# Designing a minibinder for a Bacteroidales IS204/IS1001/IS1096/IS1165 transposase DDE domain-containing protein

Target sequence: MNWNQLSHAEEWILFEKNIDPYVGIDEVSLSQGELYTILINKEKKGRSGSIIAIIKGTNIRTVTSVLLKLSRRRHFQVRKITLDMAPNMEQTARICFTAARRVTDRFHVQKLAYEAVQEMKVKAR

Starting binder: MDEIMKLILKVMKELLEDNPSPDDMSDSDKELLKALYSAAKENGYEFSPDEEKIVEIYIKDLN

Predicted structure:
């Protein structure tokens, strides 16, 4: 018997009931090089019920395998998605939320540039 | 559940570390920080008073 178990302990959470028509998909890069995909309800603006999903990884297969756990009703409920510039997120949105218009958000690029400026300005001891 | 909470808290920590002052953080990242904070509280995490003060300073303009 093959002892290779596919890990199903992906580090992810889903709050399916938090889905509304306007969703954002974001990538977060942590200091140790860890990447996460986060889905948020843009209508809630950070209030209670804003987080739809947090998923370790940004690989298309990883993210879609988690998002396909959502009911089909929820997949079609999403009508507008804001994305960062990452091509994987656009393809993920196209696969998982076929009824949604996709809008690109350039925010992630600005954050990286800001961090570089911050380092030059800080002559911290 | 512990692992999910650790994930939420880890992302919050990184957002704050990447943005040493509230002026450094975009409105989009403030919204994300607020969303993670709300999710952690909804799932039973109790932030210390100092942690709550820090988060509130970052998100106070988002209402």
């Amino acid at each position: 018997m093959n002892w290779n178990q596919l890990s199903h302990a992906e580090e992810w959470i889903l709050f399916e009931k938090n889905i509304d028509p306007y969703v954002g998909i974001d990538e977060v890069s942590l200091s140790q090089g860890e990447l996460y995909t986060i889905l948020i309800n843009k209508e809630k603006k950070g209030r209670s019920g804003s987080i739809i999903a947090i998923i370790k990884g940004t690989n298309i297969r990883t993210v879609t395998s988690v998002l396909l756990k959502l009911s089909r009703r929820r997949h079609f409920q999403v009508r507008k998605i804001t994305l960062d510039m990452a091509p994987n997120m656009e393809q993920t949105a196209r696969i998982c939320f076929t009824a949604a218009r996709r809008v690109t958000d350039r925010f992630h690029v600005q954050k990286l540039a800001y961090e570089a400026v911050q380092e030059m300005k800080v002559k911290a001891r | 559940m512990d692992e999910i909470m650790k994930l939420i808290l880890k992302v919050m920590k990184e957002l704050l570390e990447d943005n040493p002052s509230p002026d450094d953080m975009s409105d989009s990242d403030k919204e994300l920080l607020k969303a993670l904070y709300s999710a952690a509280k909804e799932n039973g995490y109790e932030f210390s008073p100092d942690e709550e003060k820090i988060v509130e300073i970052y998100i106070k303009d988002l209402n």

All structures and binding effects described here were computed, not measured.

## N19F

Binder Asn19 sat in a loop, with no lasting hold on the target. The short version for N19F: likely better binding. Phe19 only grazed target Lys111, so the contacts explained little. This variant became the parent, the best design so far, on which the next was built and judged.

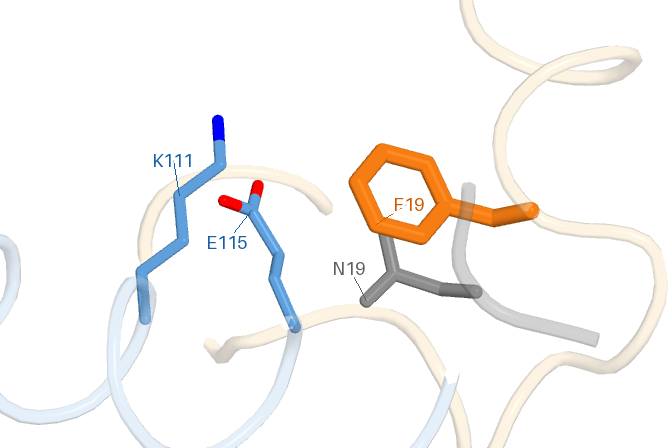
N19F beside target Lys111 and Glu115, with the old side chain gray, the new one orange and target residues blue. These views use one predicted model apiece and draw its polar contacts as dashes; the text goes by what most predictions agree on, which may be fewer bonds.

## D24Q/K34S/A35G

Binder loop residue Asp24 made no stable contact, while in helix 2, Lys34 lay against target Gly46 and Ala35 against target Ile51. Predicted recognition roughly equalled the parent's, so the parent stayed. Ser34 and Gly35 hydrogen-bonded to the target's Gly46 backbone, perhaps offsetting two backbone hydrogen bonds and the Ile51 packing lost along this helix.

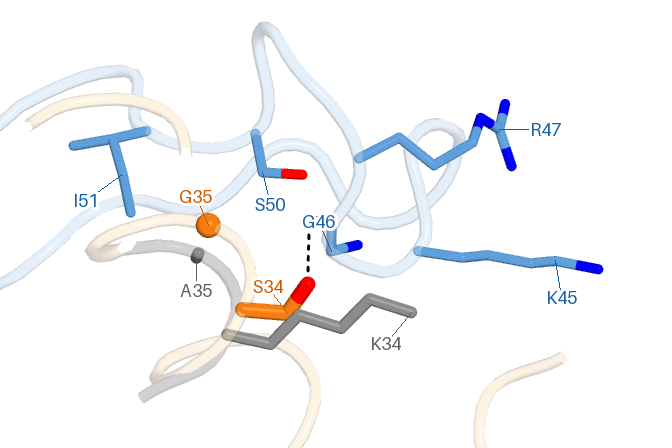
K34S and A35G near target Gly46 and Ile51.

## L32F/A39S

In binder helix 2, Leu32 rested on target Ile38 and Ile40, and Ala39 on target Ile51. With these mutations the binder was predicted to bind less readily, and they were dropped. It could not be placed reliably. The ring may have crowded the isoleucines, or the hydroxyl may have suited their nonpolar surface poorly.

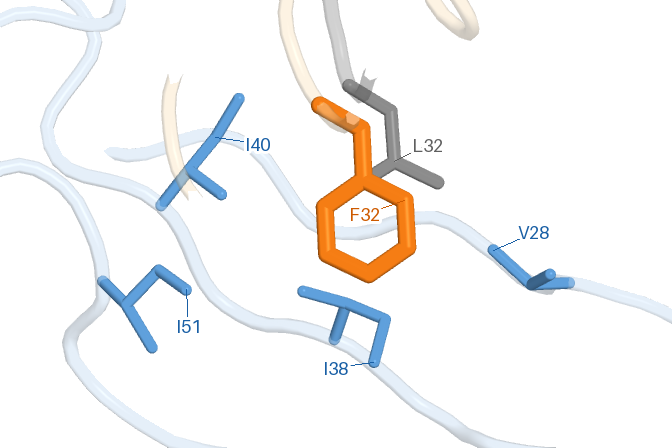
L32F among target Val28, Ile38, Ile40 and Ile51.

## L7V/F19S/L36H

Binder Leu7, in helix 1, contacted target Ile13, Tyr36 and Ile54; Phe19 grazed target Lys111, and Leu36 met target Ile51. Modelling suggested that the trio greatly hindered recognition, and it was discarded. No dependable arrangement emerged. Shortening one leucine and making another polar plausibly weakened the hydrophobic center of the interface.

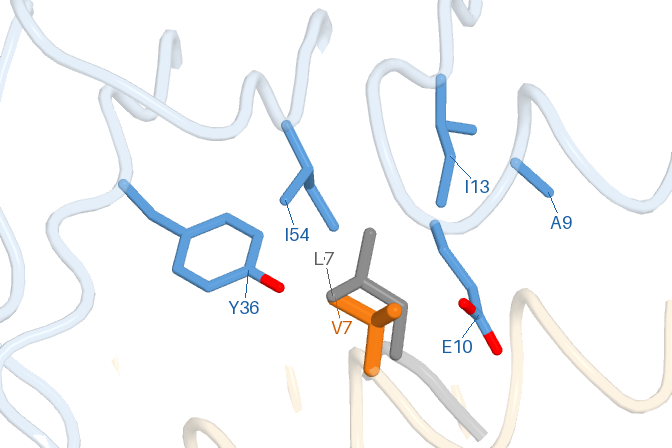
L7V near target Ile13, Tyr36 and Ile54.

## I4V/L7S/L36F

Binder Ile4 and Leu7 shared target Ile13, with Leu7 also reaching target Tyr36 and Ile54, while Leu36 touched target Ile51. The short version: likely worse binding, so the parent was kept. Val4 still met Ile13, and Phe36 spread across target Ile38, Ile51 and Ile54. Ser7, however, traded its packing for a hydrogen bond to the target's Ala9 backbone, probably a poor exchange on so nonpolar a patch.

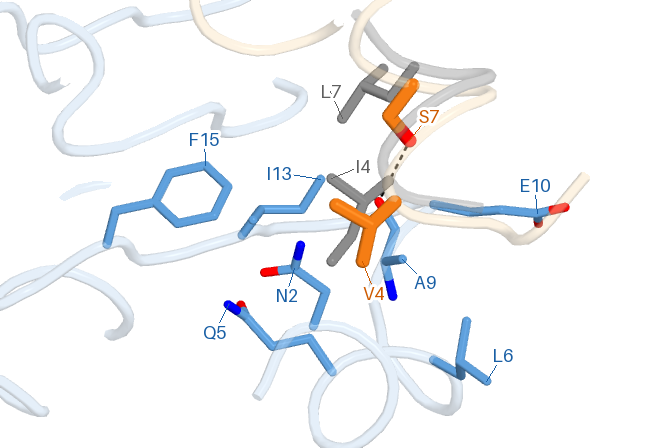
I4V and L7S near target Ala9 and Ile13.

## E17R/N43Q

Binder Glu17, in helix 1, had no regular partner, and Asn43, in helix 2, brushed target Phe15. Predicted recognition improved, making this variant the parent. Arg17 lightly touched target Ser31, and Gln43 skimmed target Asn2 and Phe15. Longer side chains may have helped at the rim, but such faint contacts gave no clear explanation.

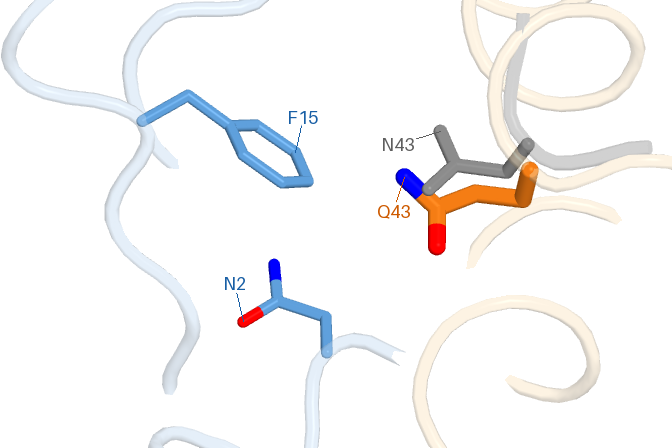
N43Q beside target Asn2 and Phe15.

## R17H/E31Y

Binder Arg17 grazed target Ser31, while Glu31, in helix 2, formed a salt bridge with target Lys42 and leaned on target Lys45. The variant was expected to bind about as before and was not adopted. His17 lost contact, and Tyr31 kept only Lys45. The salt bridge seemed dispensable, as ion pairs exposed to water often are.

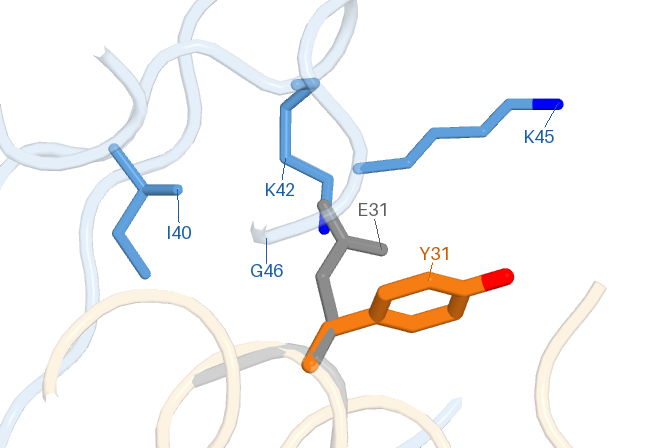
E31Y near target Lys42 and Lys45.

## V11A/E42P

Binder Val11, in helix 1, lightly touched target Val28, Leu30 and Ile38. Binder Glu42, in helix 2, hydrogen-bonded to target Ser48 and the Gly49 backbone. The model indicated far poorer recognition, and the pair was rejected. The binder's position became uncertain. Proline cannot make those side-chain bonds and disrupts helices, though trimming Val11 may also have hurt.

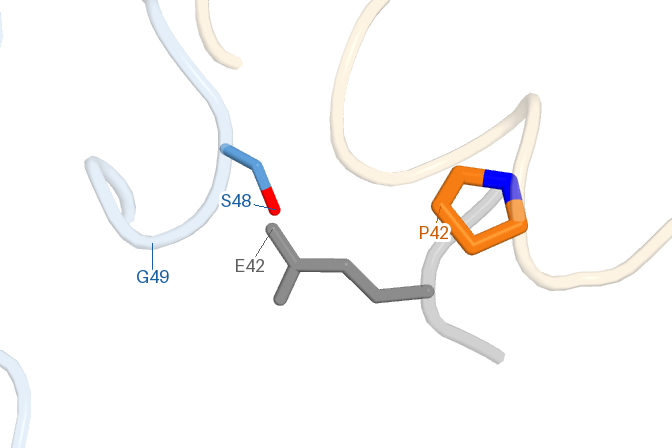
E42P beside target Ser48 and Gly49.

## K10E

Binder Lys10, in helix 1, lay on target Leu30 and formed a salt bridge with target Glu34. In short, K10E likely worsened binding, and the lysine stayed. Glu10 lost the bridge and only skimmed Leu30. Putting a negative charge where a positive one had paired with glutamate probably explained the decline.

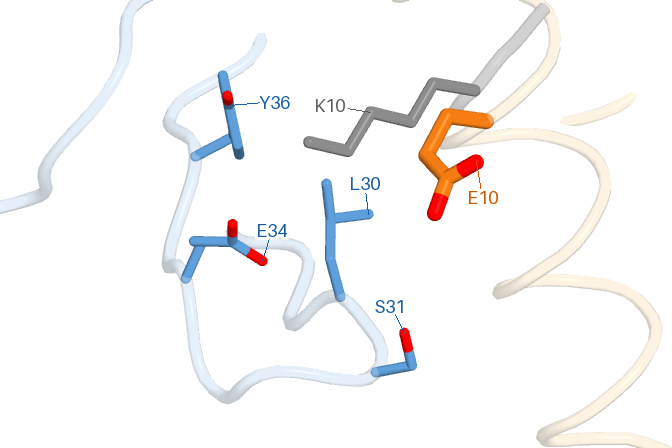
K10E near target Leu30 and Glu34.

## E14Q/R17E/A35V

Binder Glu14, in helix 1, rested on target Leu30 and hydrogen-bonded to target Ser31, which Arg17 also brushed. Binder Ala35 faced target Ile51. Predicted recognition was far poorer than the parent's, and the mutations were abandoned. No trustworthy complex emerged. Branched valine may have been too bulky where helix 2 approached the target, although either other mutation could have contributed.

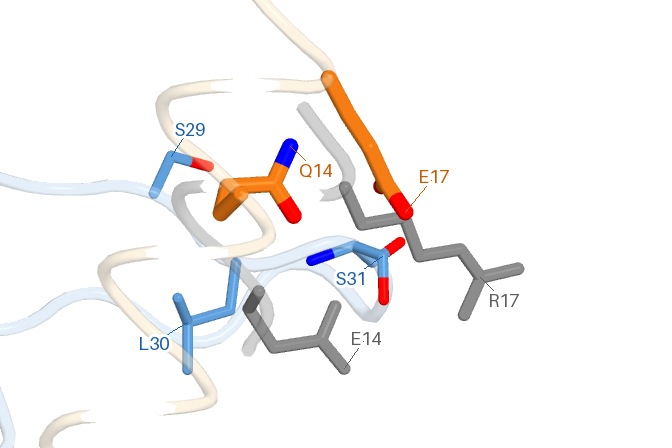
E14Q and R17E near target Leu30 and Ser31.

## I4E/E14G/D27N

Binder Ile4 contacted target Asn2, Gln5 and Ile13, Glu14 held target Leu30 and Ser31, and Asp27, in helix 2, had no fixed partner. This variant was predicted to bind more readily and became the parent.

Glu4 and Gly14 made only light contacts, but binder Leu7 gained packing against target Trp12 and Ile13. Binder Lys10 left target Leu30 and Glu34 and approached the like-charged target Lys56. Helix 1 may have reseated, with better hydrophobic packing outweighing the lost polar bonds. No single mutation could be credited.

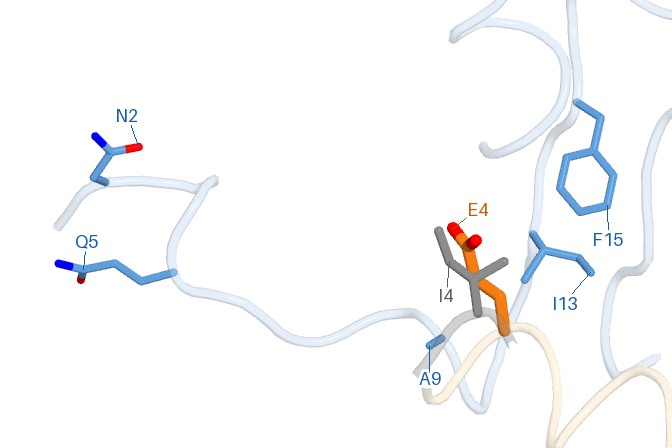
I4E near target Ala9, Ile13 and Phe15.

## K10E/S28R

Binder Lys10 now sat near target Lys56, and Ser28, in helix 2, grazed target Asp26. Modelling suggested little effect on recognition, so the parent stood. Glu10 formed a salt bridge with Lys56 and a hydrogen bond with target Tyr36, while Arg28 paired with target Asp84. K10E had been costly earlier; its new neighbors may have made it tolerable, though Arg28 could also have compensated.

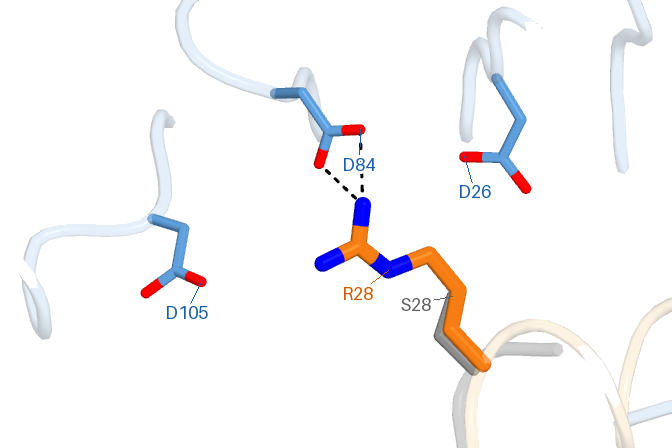
S28R near target Asp26, Asp84 and Asp105.

## D29Y/I57K

Binder Asp29, in helix 2, formed a salt bridge with target Lys111, whereas Ile57, in helix 3, had no persistent target contact. The short version: likely better binding, and both mutations were carried forward. Tyr29 settled against target Val28, and Lys57 remained uninvolved. Covering a nonpolar side chain may have been worth more than the ion pair, but neither mutation was tested alone.

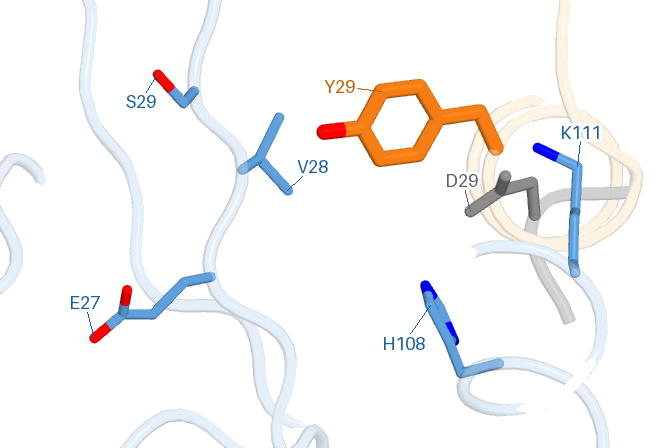
D29Y near target Val28 and Lys111.

## K34L

Binder Lys34 lay against target Gly46, near the positive charge of target Arg47. Predicted recognition with K34L about matched the parent's, and the lysine was retained. Leu34 kept the Gly46 contact and removed the charge pairing, suggesting that any repulsion had cost little.

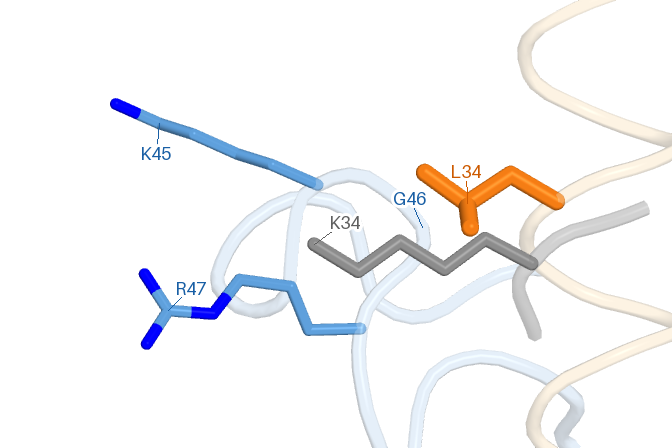
K34L beside target Gly46 and Arg47.

## E4K/I8K

Binder Glu4 and Ile8, one turn apart in helix 1, both rested on target Ile13 and Phe15. The variant was expected to bind far less readily and was set aside. Lys4 kept only Ile13, Lys8 merely skimmed target Ile13 and Ile54, and binder Leu7 lost target Trp12. Since position 4 had already accepted a charge, replacing hydrophobic Ile8 seemed the likelier cause, though the reversal at 4 could have mattered.

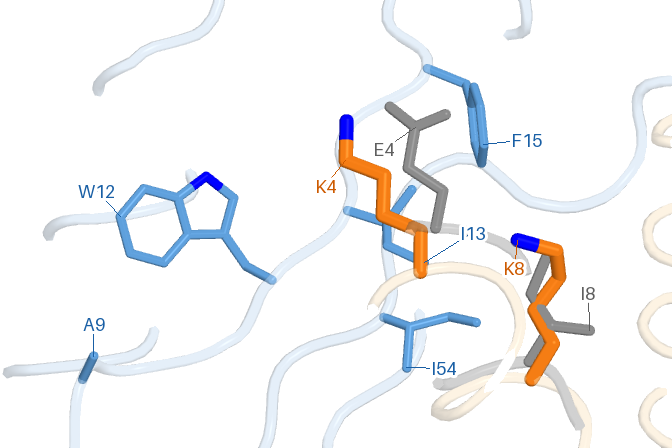
E4K and I8K near target Trp12, Ile13 and Phe15.

## Y29Q/K34A

Binder Tyr29 contacted target Val28, and Lys34 lay on target Gly46 near Arg47. The model suggested essentially unchanged recognition, leaving the parent in place. Gln29 lost contact and Ala34 kept Gly46, while binder Glu31 engaged target Lys42 and Lys45, and binder Leu32 reached target Ile40. Those gains may have compensated, or the tyrosine ring was never essential.

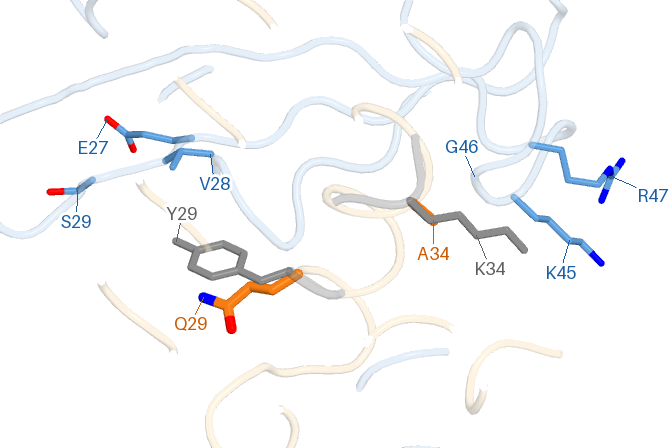
Y29Q and K34A near target Val28 and Gly46.

## S28H

Binder Ser28 had no consistent partner in this parent. With S28H, the binder was predicted to bind much as before, and the mutation was not kept. His28 hydrogen-bonded to target Asp26 and leaned on target Phe107. These contacts may only have repaid the cost of stripping water from polar groups.

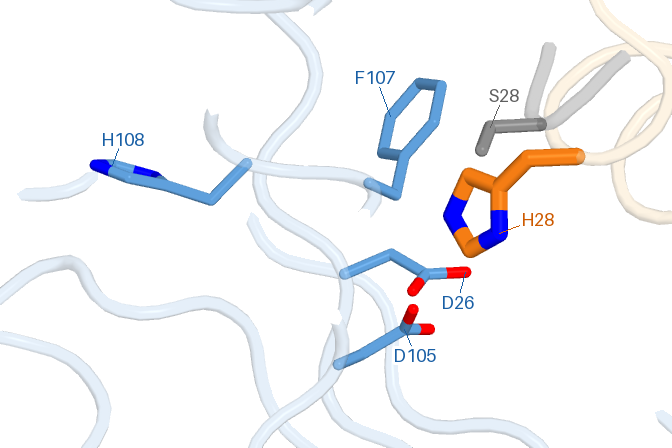
S28H near target Asp26 and Phe107.

## E3P/L32I

Binder Glu3, at the start of helix 1, sat near the like-charged target Glu10, and Leu32 rested on target Ile38. In brief, binding likely improved, and this variant became the parent.

Pro3 lay against target Leu6, and Ile32 met target Asp26, Val28 and Ile40. Binder Leu36 gained target Ile54, although Ile8 lost target Phe15. Proline is well tolerated in a helix's first turn and removed an unfavorable charge here, while isoleucine may have fitted the target's strands better. Their contributions could not be separated.

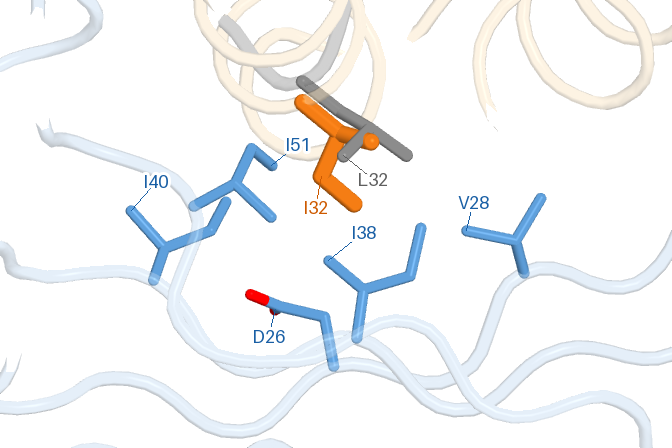
L32I among target Asp26, Val28, Ile38 and Ile40.

## D24L/S28R

Binder Asp24 remained unengaged, and Ser28 now hydrogen-bonded to target Asp26. Predicted recognition was about equal to the parent's, so neither mutation was adopted. Leu24 found no partner, while Arg28 formed salt bridges with target Asp26 and Asp105. Again, new polar contacts at this position brought no apparent advantage.

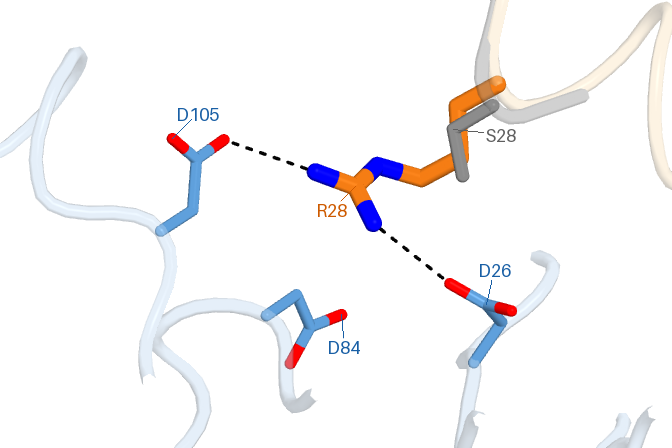
S28R near target Asp26 and Asp105.

## The best design

The best design carried E3P/I4E/E14G/E17R/N19F/D27N/D29Y/L32I/N43Q/I57K. It was predicted to bind far better than the starting binder, with a confidently modelled interface.

Final binder: MDPEMKLILKVMKGLLRDFPSPDDMSNSYKEILKALYSAAKEQGYEFSPDEEKIVEKYIKDLN

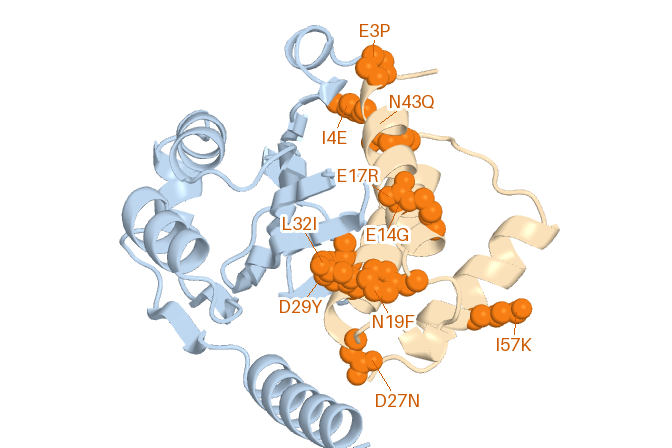
The whole final complex, with the target pale blue, the binder pale orange and side chains that differ from the start as orange spheres.

## What the predictions favor

Above all, the predictions favor close nonpolar packing. In helix 1, that means binder Leu7 against target Trp12, Ile13 and Ile54, a hydrophobic residue at 8, and Val11 and Leu15 against target Tyr36 and Leu30. Proline suits position 3, beside target Leu6. In helix 2, they favor Ile32 against target Val28 and Ile40, with Leu36 and small residues at 35 and 39 around target Ile51.

Polar contacts frame this center. Binder Ser38 and Glu42 hydrogen-bond to the target loop from Gly46 to Gly49, Arg17 and Asp18 hold target Ser31, and Arg17 also pairs with target Glu34. Binder positions 24, 28, 31 and 34 appear permissive, and extra salt bridges at 28 offer no predicted gain.

The predictions argue against shrinking Leu7, charging position 8, enlarging 32 or 35, and placing proline at 42, although each warning comes from variants with several mutations. The charge at binder position 10 should be chosen for the target residue it actually faces, which can change as the helix shifts.